# Mutating an antibody Fv against the toxin RelE

The target is the addiction module toxin RelE from the Parcubacteria group.

Target sequence: MSIKNFEIRFFDEALDFIYQLSEADKAKILAHIKTMETDFDTVYTKLLKSPIRELVVKKYRLLFFIKKNTIYFVRGFIKKSQKTPIQEIHKAEDIYKMMQ

Starting Fv, with the heavy chain (HC) and light chain (LC) each numbered sequentially: VH: QVQLQQSDAELVKPGASVKISCKASGYTFTSLQMHWAKQKPEQGLEWIGYINPKNGNTKYNEKFKGKATLTADKSSSTAYMQLNSLTSEDSAVYFCKRYPFNHWGQGTTLTVSS VL: DIQMTQSPASLSVSVGETVTITCRASENVDYNLAWYQQKQGKSPQLLVYAASFRKDGVPSRFSGSGSGTQYSLKINSLQSEDFGSYYCQHVSRNSITFGGGTRLEIK

Predicted complex (target, then binder):
Amino acid sequence: MSIKNFEIRFFDEALDFIYQLSEADKAKILAHIKTMETDFDTVYTKLLKSPIRELVVKKYRLLFFIKKNTIYFVRGFIKKSQKTPIQEIHKAEDIYKMMQ
Amino acid sequence: QVQLQQSDAELVKPGASVKISCKASGYTFTSLQMHWAKQKPEQGLEWIGYINPKNGNTKYNEKFKGKATLTADKSSSTAYMQLNSLTSEDSAVYFCKRYPFNHWGQGTTLTVSS
Amino acid sequence: DIQMTQSPASLSVSVGETVTITCRASENVDYNLAWYQQKQGKSPQLLVYAASFRKDGVPSRFSGSGSGTQYSLKINSLQSEDFGSYYCQHVSRNSITFGGGTRLEIK
């Protein structure tokens, strides 16, 4: 018996990004995301700029925000530097505002 | 928002050829494969093949080799399927569908009638 | 090639009942499975992807589950608008495989 705290939703760009990866990397990312439904606090995420958060898996970054009981994955990219590109954060913010 | 707009229904005679189009918008056309599927009335879905619009590479279900030819035009963001040597067995609804899961065209009904 | 075996082929049920449709893959598909609903005369509509994630806007009475070679779509408390055909789909970078479909009829 697990306590499910969240539902998962994907915007097309995030889902498309995940499905273009190798089978091994895709499986690892999806396993982490599945764990976020029941054991969110055990998965490594960062708060970038409220309300935008980042799931960290290997070189991959998935931007998401939480609204009510739903985690919305909105962007995915390969980390090229120590900082998340400001353009990615802005794109995620625009999606968040669209949903208000 | 992503849209796949297919060409209008076709009524053709046996032995003819037809070219069905699928115009894509709302995403970068060259970034993802375009798949095609066939559905006869009251029957299930059959995969025909795909084209990678970036480089033109195709793969076909063996059943459709020689029957279907897939092409893409980057400048118009349009995928095409040509069906050759039509018979009544080719009468069906044909869908374009983007990889991996979502976004289907509305379907193009092909009727091959003598 | 991966084969997808979907069951049952058809089902006649009453509103309010719970329905389970199954899809068995010939080999491990590693959650690369989706469920679609198709109304007569319409294109298929995505319900569930990656085995268990519901598409936004799909009612919570639809749920997907499974792993490896066996997957299920469950519809709790069936509604009259749920009749139609249901398909599972495996997708890879090399091909798509559809299940044979399930025709759901409501009494």

All structures and mutation effects described here come from computation, and none has been measured in the lab.

## 1. HC L32Y + LC I96W

This mutant is a poorer predicted binder than the starting Fv, our first reference. In CDR-H1, HC Y32 lies against target D16 and Q20 just as the leucine does, while LC position 96 makes no stable target contact with either side chain. HC H103 and LC D56 lose their packing against target D12 and R9, respectively, so added bulk at either site may shift the fit.

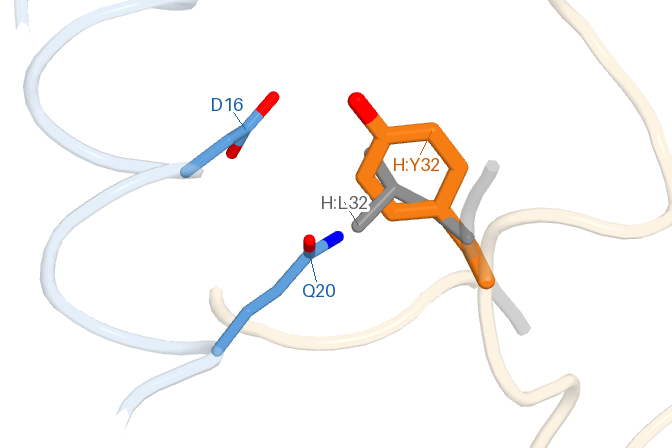
HC L32Y beside target D16 and Q20, with the old side chain in gray, the new one in orange and target residues in blue. Dashes in these pictures mark polar contacts in a single prediction; the text goes by what most predictions agree on, which may be fewer bonds.

## 2. LC D56S + LC R93D

The pair is predicted to weaken binding sharply, and the mutant cannot be placed reliably on the target. In the reference, LC D56 forms a salt bridge with target R9, and LC R93 hydrogen-bonds to the backbone of target Q20. Serine lacks the charge for the former and aspartate cannot donate the latter, so either could be responsible.

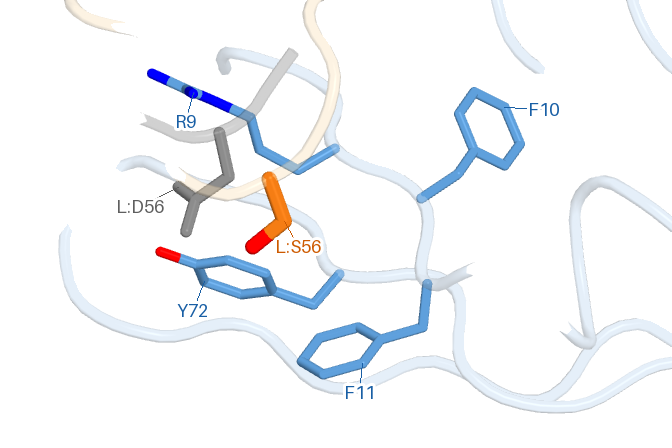
LC D56S with target R9, F10, F11 and Y72.

## 3. HC L32I + HC Y99H

These mutations are predicted to be harmless but no improvement, so the reference stays. HC I32 preserves the packing against target D16 and Q20. In CDR-H3, HC H99 only grazes target Y19, giving up the tyrosine's packing and its hydrogen bond to that residue's backbone. New contacts to target Y19 from LC N32 and LC V91 may compensate.

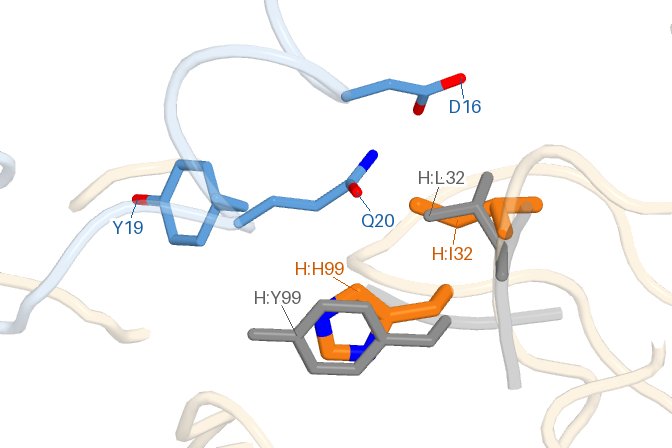
HC L32I + HC Y99H with target D16, Y19 and Q20.

## 4. HC P100I + LC N32D

This combination is computed to be highly unfavorable, with no trustworthy binding geometry. HC P100 normally rests against target Y19, while LC N32 in CDR-L1 hydrogen-bonds to target E23 and K26. A neutral amide suits those oppositely charged partners, whereas aspartate may repel the glutamate. Removing the proline could also loosen CDR-H3.

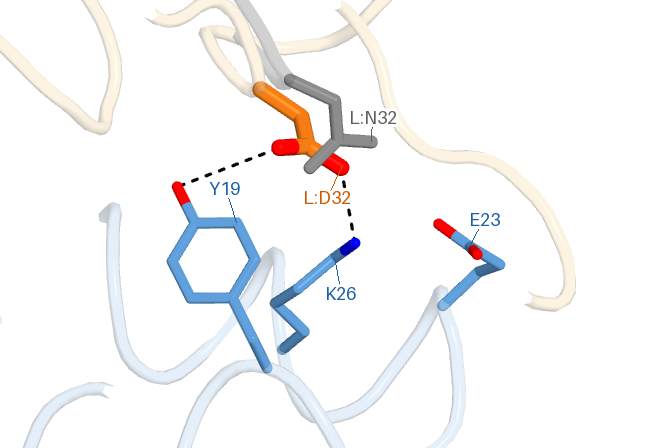
LC N32D with target Y19, E23 and K26.

## 5. HC R98V + LC S52N

Together these are expected to reduce affinity greatly, and the modelled complex is uncertain. Valine cannot maintain the salt bridge from HC R98 to target D16, a plausible cause. However, the longer asparagine may also disturb the hydrogen bond from LC S52 to target K34.

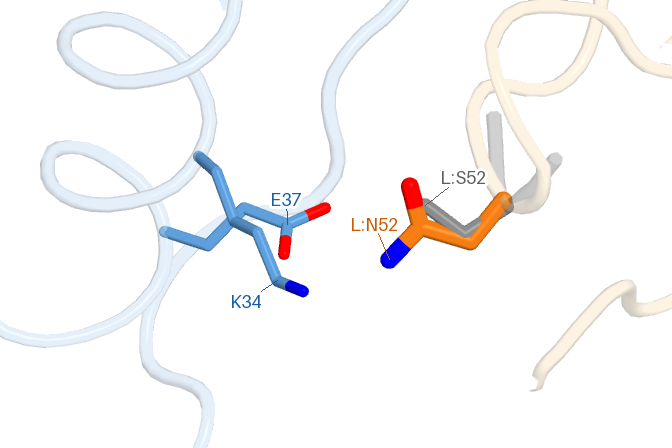
LC S52N with target K34 and E37.

## 6. HC R98G + LC Y31S

The result is a much poorer predicted binder that finds no convincing orientation. LC Y31 only brushes target Y19 in the reference, so suspicion falls on losing the HC R98 salt bridge to target D16, although neither mutation is tested alone.

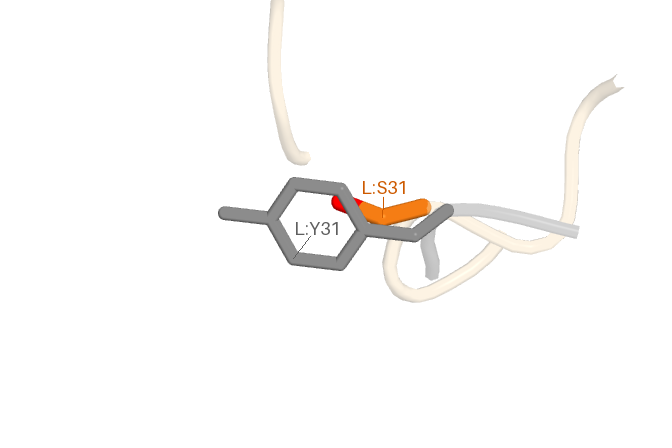
LC Y31S, with no target residue near enough to be drawn.

## 7. HC P100Y

This mutation is predicted to be very harmful. The tyrosine keeps the proline's contact with target Y19, reaches target L15 and hydrogen-bonds to target D16. Meanwhile, packing is lost between HC L32 and target D16, HC H103 and target D12, and LC D56 and target R9. The ring may gain its contacts at the expense of the wider fit.

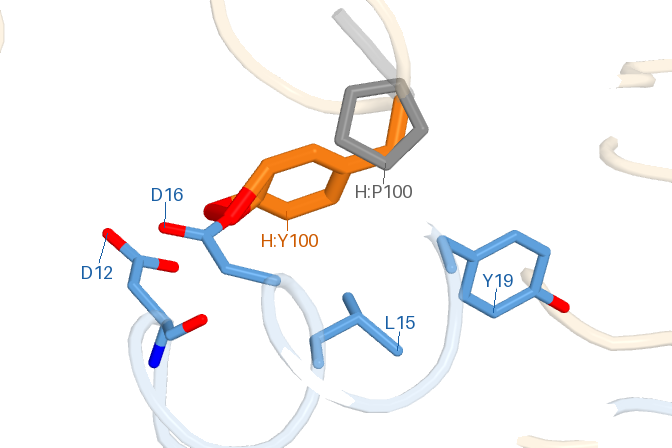
HC P100Y with target D12, L15, D16 and Y19.

## 8. LC D56E

The substitution is predicted to strengthen binding, and this mutant becomes the reference. LC E56 in CDR-L2 retains the salt bridge and packing with target R9, while LC R93 gains packing against target Q20. Glutamate's extra methylene may let the same charge pair form with less strain.

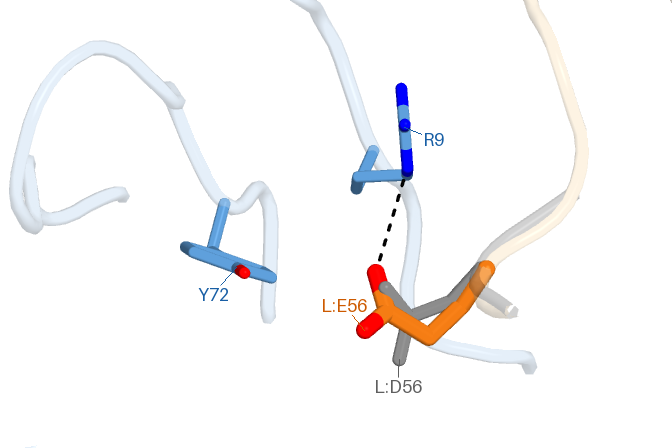
LC D56E with target R9 and Y72.

## 9. HC R98N + LC S52W

This pair is computed to be strongly unfavorable, leaving no dependable model of the complex. Asparagine lacks the charge that pairs HC R98 with target D16. Tryptophan replaces a small hydrogen-bonding partner of target K34 with a ring that may crowd the helix. Either could account for the decline.

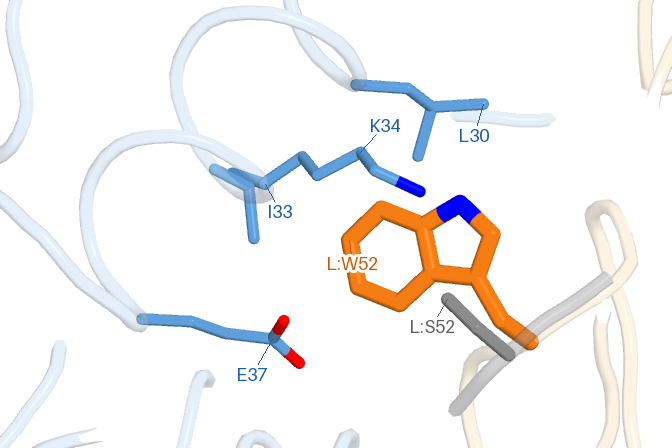
LC S52W with target L30, I33, K34 and E37.

## 10. HC L32S + HC N102T

These changes are expected to reduce affinity. HC S32 hardly reaches target Q20 and no longer packs against target D16, suggesting that serine is too small. HC position 102 stays peripheral, but neighbouring HC H103 loses its hydrogen bond to target D12, so the threonine may contribute too.

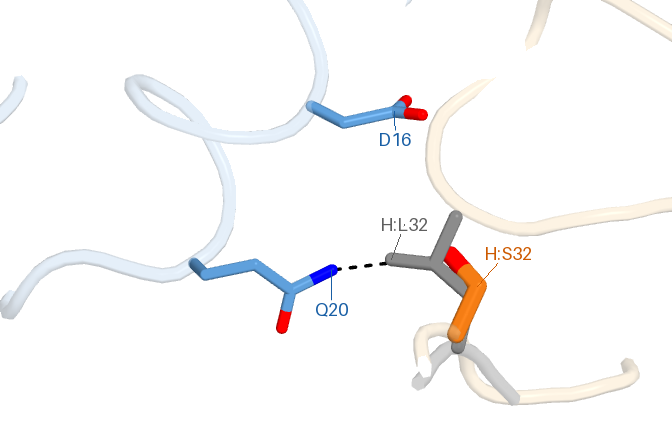
HC L32S with target D16 and Q20.

## 11. LC Y49V

This framework mutation is computed to be roughly neutral and is not kept. Valine still packs against target F10 and L15 but cannot make the tyrosine's hydrogen bond to the target F10 backbone. A salt bridge appears between LC K55 and target D12 as the one between LC E56 and target R9 disappears, so gains and losses may cancel.

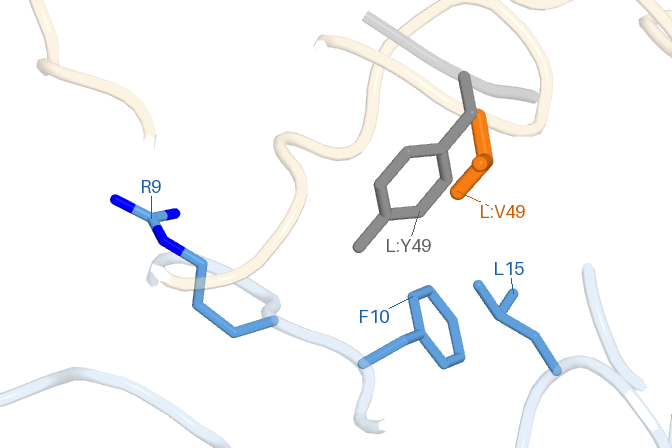
LC Y49V with target R9, F10 and L15.

## 12. HC P100Y

On the reference carrying LC E56, this mutation is again predicted to weaken binding severely. Both proline and tyrosine sit against target Y19, so the contacts do not explain the drop.

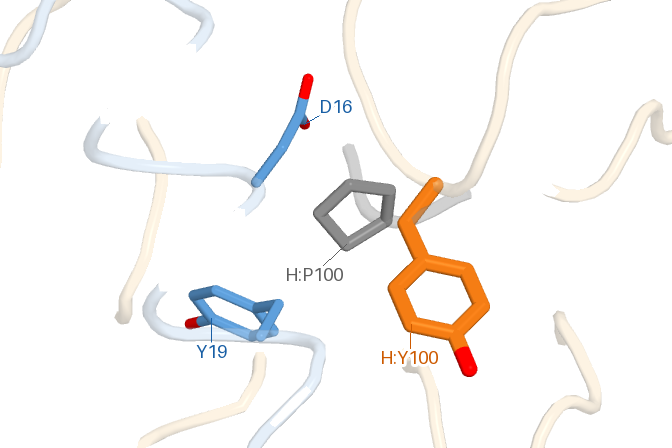
HC P100Y with target D16 and Y19.

## 13. LC R93E

The charge reversal is predicted to be very harmful. LC R93 in CDR-L3 hydrogen-bonds to the backbone of target Q20 and L21. Glutamate loses those bonds and brings a negative charge near target E23, which also loses its hydrogen bond with LC N32. Repulsion is a likely contributor.

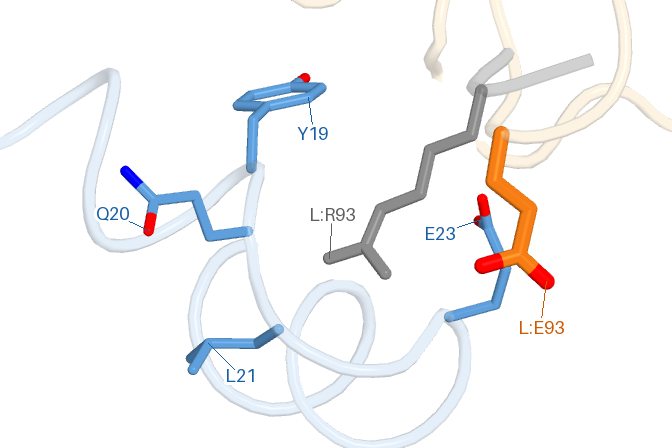
LC R93E with target Y19, Q20, L21 and E23.

## 14. HC F101W + LC N32Y

This mutant is a far poorer predicted binder, and its placement is unresolved. In the reference, HC F101 packs against target Y19 and LC N32 links target E23 and K26. Both replacements are larger, so crowding at either site is plausible, as is the loss of the amide's hydrogen bonds.

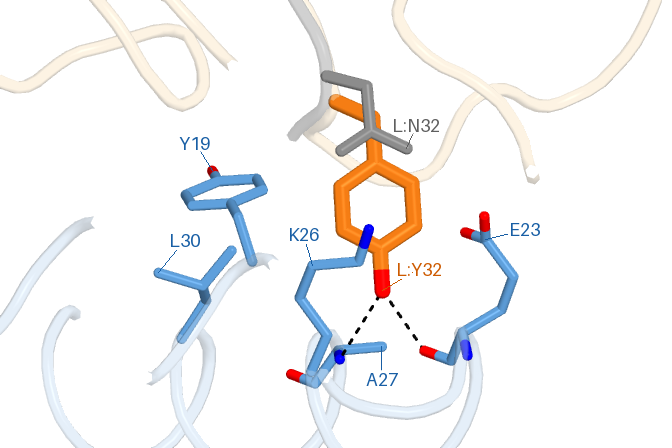
LC N32Y with target Y19, E23, K26, A27 and L30.

## 15. HC L32V + HC P100Y

The pair is expected to enhance affinity, and both mutations join LC D56E in the reference. HC V32 touches target D16 but no longer Q20, and HC Y100 lies against target Y19. HC Y99 gains packing with target D16 and Q20, and HC R98 with target D12, while LC R93 lets go of target Q20.

HC P100Y alone is computed to be highly unfavorable on the same background, so the valine makes the difference here, perhaps by leaving CDR-H3 room to settle. Whether it would help without the tyrosine is untested.

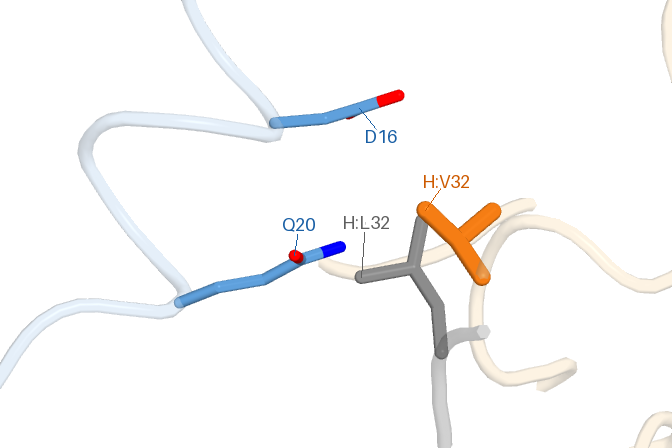
HC L32V with target D16 and Q20.

## 16. HC V32R

Arginine here is computed to be strongly unfavorable. It forms a salt bridge with target D16, where valine only packs, but HC R98 loses its own bridge to that residue and its packing with target D12. HC Y99 also comes away from target D16. The new arginine appears to compete for an acid that already has a partner.

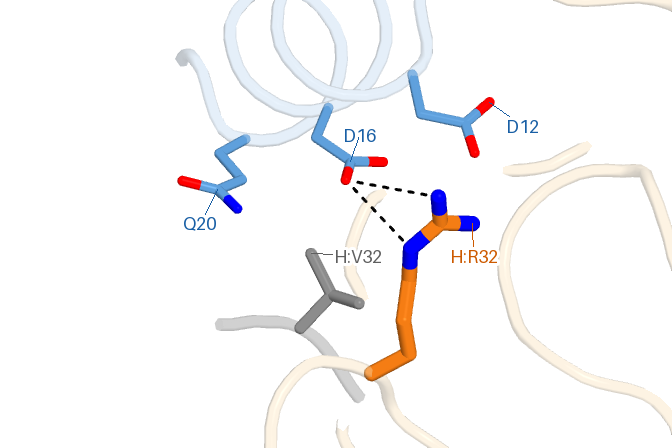
HC V32R with target D12, D16 and Q20.

## 17. HC V32R + HC N102T

These mutations are predicted to weaken binding greatly, and no reliable complex emerges. Competition for target D16 may again be involved. HC N102 only skims target D12 in the reference, and changing it to threonine provides no rescue.

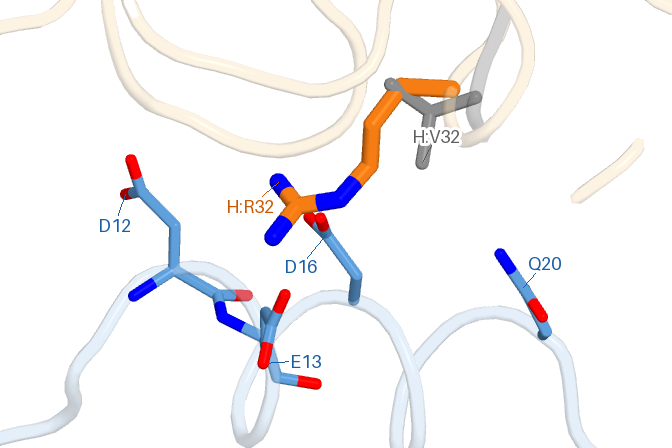
HC V32R laid onto the earlier design's pose, with target D12, E13, D16 and Q20.

## 18. LC Y49V + LC A51I

This combination is predicted to be helpful and is carried forward. LC V49 gives up the hydrogen bond to the target F10 backbone but extends its packing from target F10 to L15 and Y19. LC position 51 has no lasting target contact before or after. LC Y31 now packs against target L30 and A31 and makes a backbone hydrogen bond with target Y19, while HC Y99 loses its bond to that residue.

LC I51 may reposition CDR-L1 indirectly. However, the neutral result for LC Y49V alone comes from an earlier reference, so neither mutation can take sole credit.

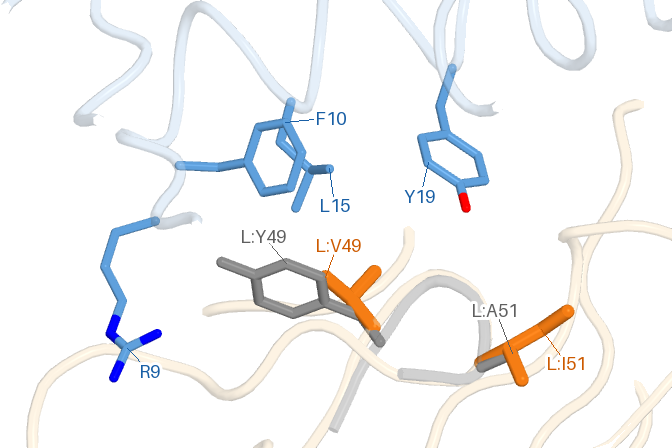
LC Y49V + LC A51I with target R9, F10, L15 and Y19.

## The final design and what the target wants

The best design overall is mutant 18, carrying HC L32V + HC P100Y + LC Y49V + LC A51I + LC D56E. It is a far better predicted binder than the starting Fv, with a confidently modelled interface.

Final sequence: VH: QVQLQQSDAELVKPGASVKISCKASGYTFTSVQMHWAKQKPEQGLEWIGYINPKNGNTKYNEKFKGKATLTADKSSSTAYMQLNSLTSEDSAVYFCKRYYFNHWGQGTTLTVSS VL: DIQMTQSPASLSVSVGETVTITCRASENVDYNLAWYQQKQGKSPQLLVVAISFRKEGVPSRFSGSGSGTQYSLKINSLQSEDFGSYYCQHVSRNSITFGGGTRLEIK

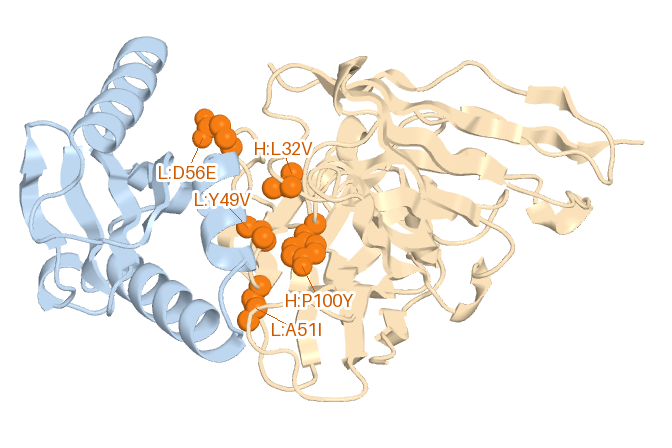
The whole final complex, with the target in pale blue, the binder in pale orange and side chains that differ from the start as orange spheres.

On the heavy chain, the predictions favor arginine at HC 98 paired with target D16, with HC H103 hydrogen-bonding to target D12. Aromatic HC Y99, Y100 and F101 cover target L15, D16 and Y19. HC position 32 suits a compact aliphatic side chain, and tyrosine at HC 100 is favored only alongside valine there.

On the light chain, they favor an acid at LC 56 facing target R9, preferably glutamate. Hydrophobic contact comes from LC V49 against target F10, L15 and Y19 (favored together with LC I51), LC F53 around target I8, F10 and I33, and LC Y31 against target A27, L30 and A31. Small, neutral hydrogen-bonding residues remain at LC N32 and LC S52, although their replacements are tested only in pairs. LC R54 keeps its salt bridge to target E7.

The predictions argue against an acid at LC 93 near target E23 and against a second arginine competing for target D16. With less certainty about the cause, they also disfavor removing HC R98, adding charge or bulk at LC 32, and enlarging LC 52.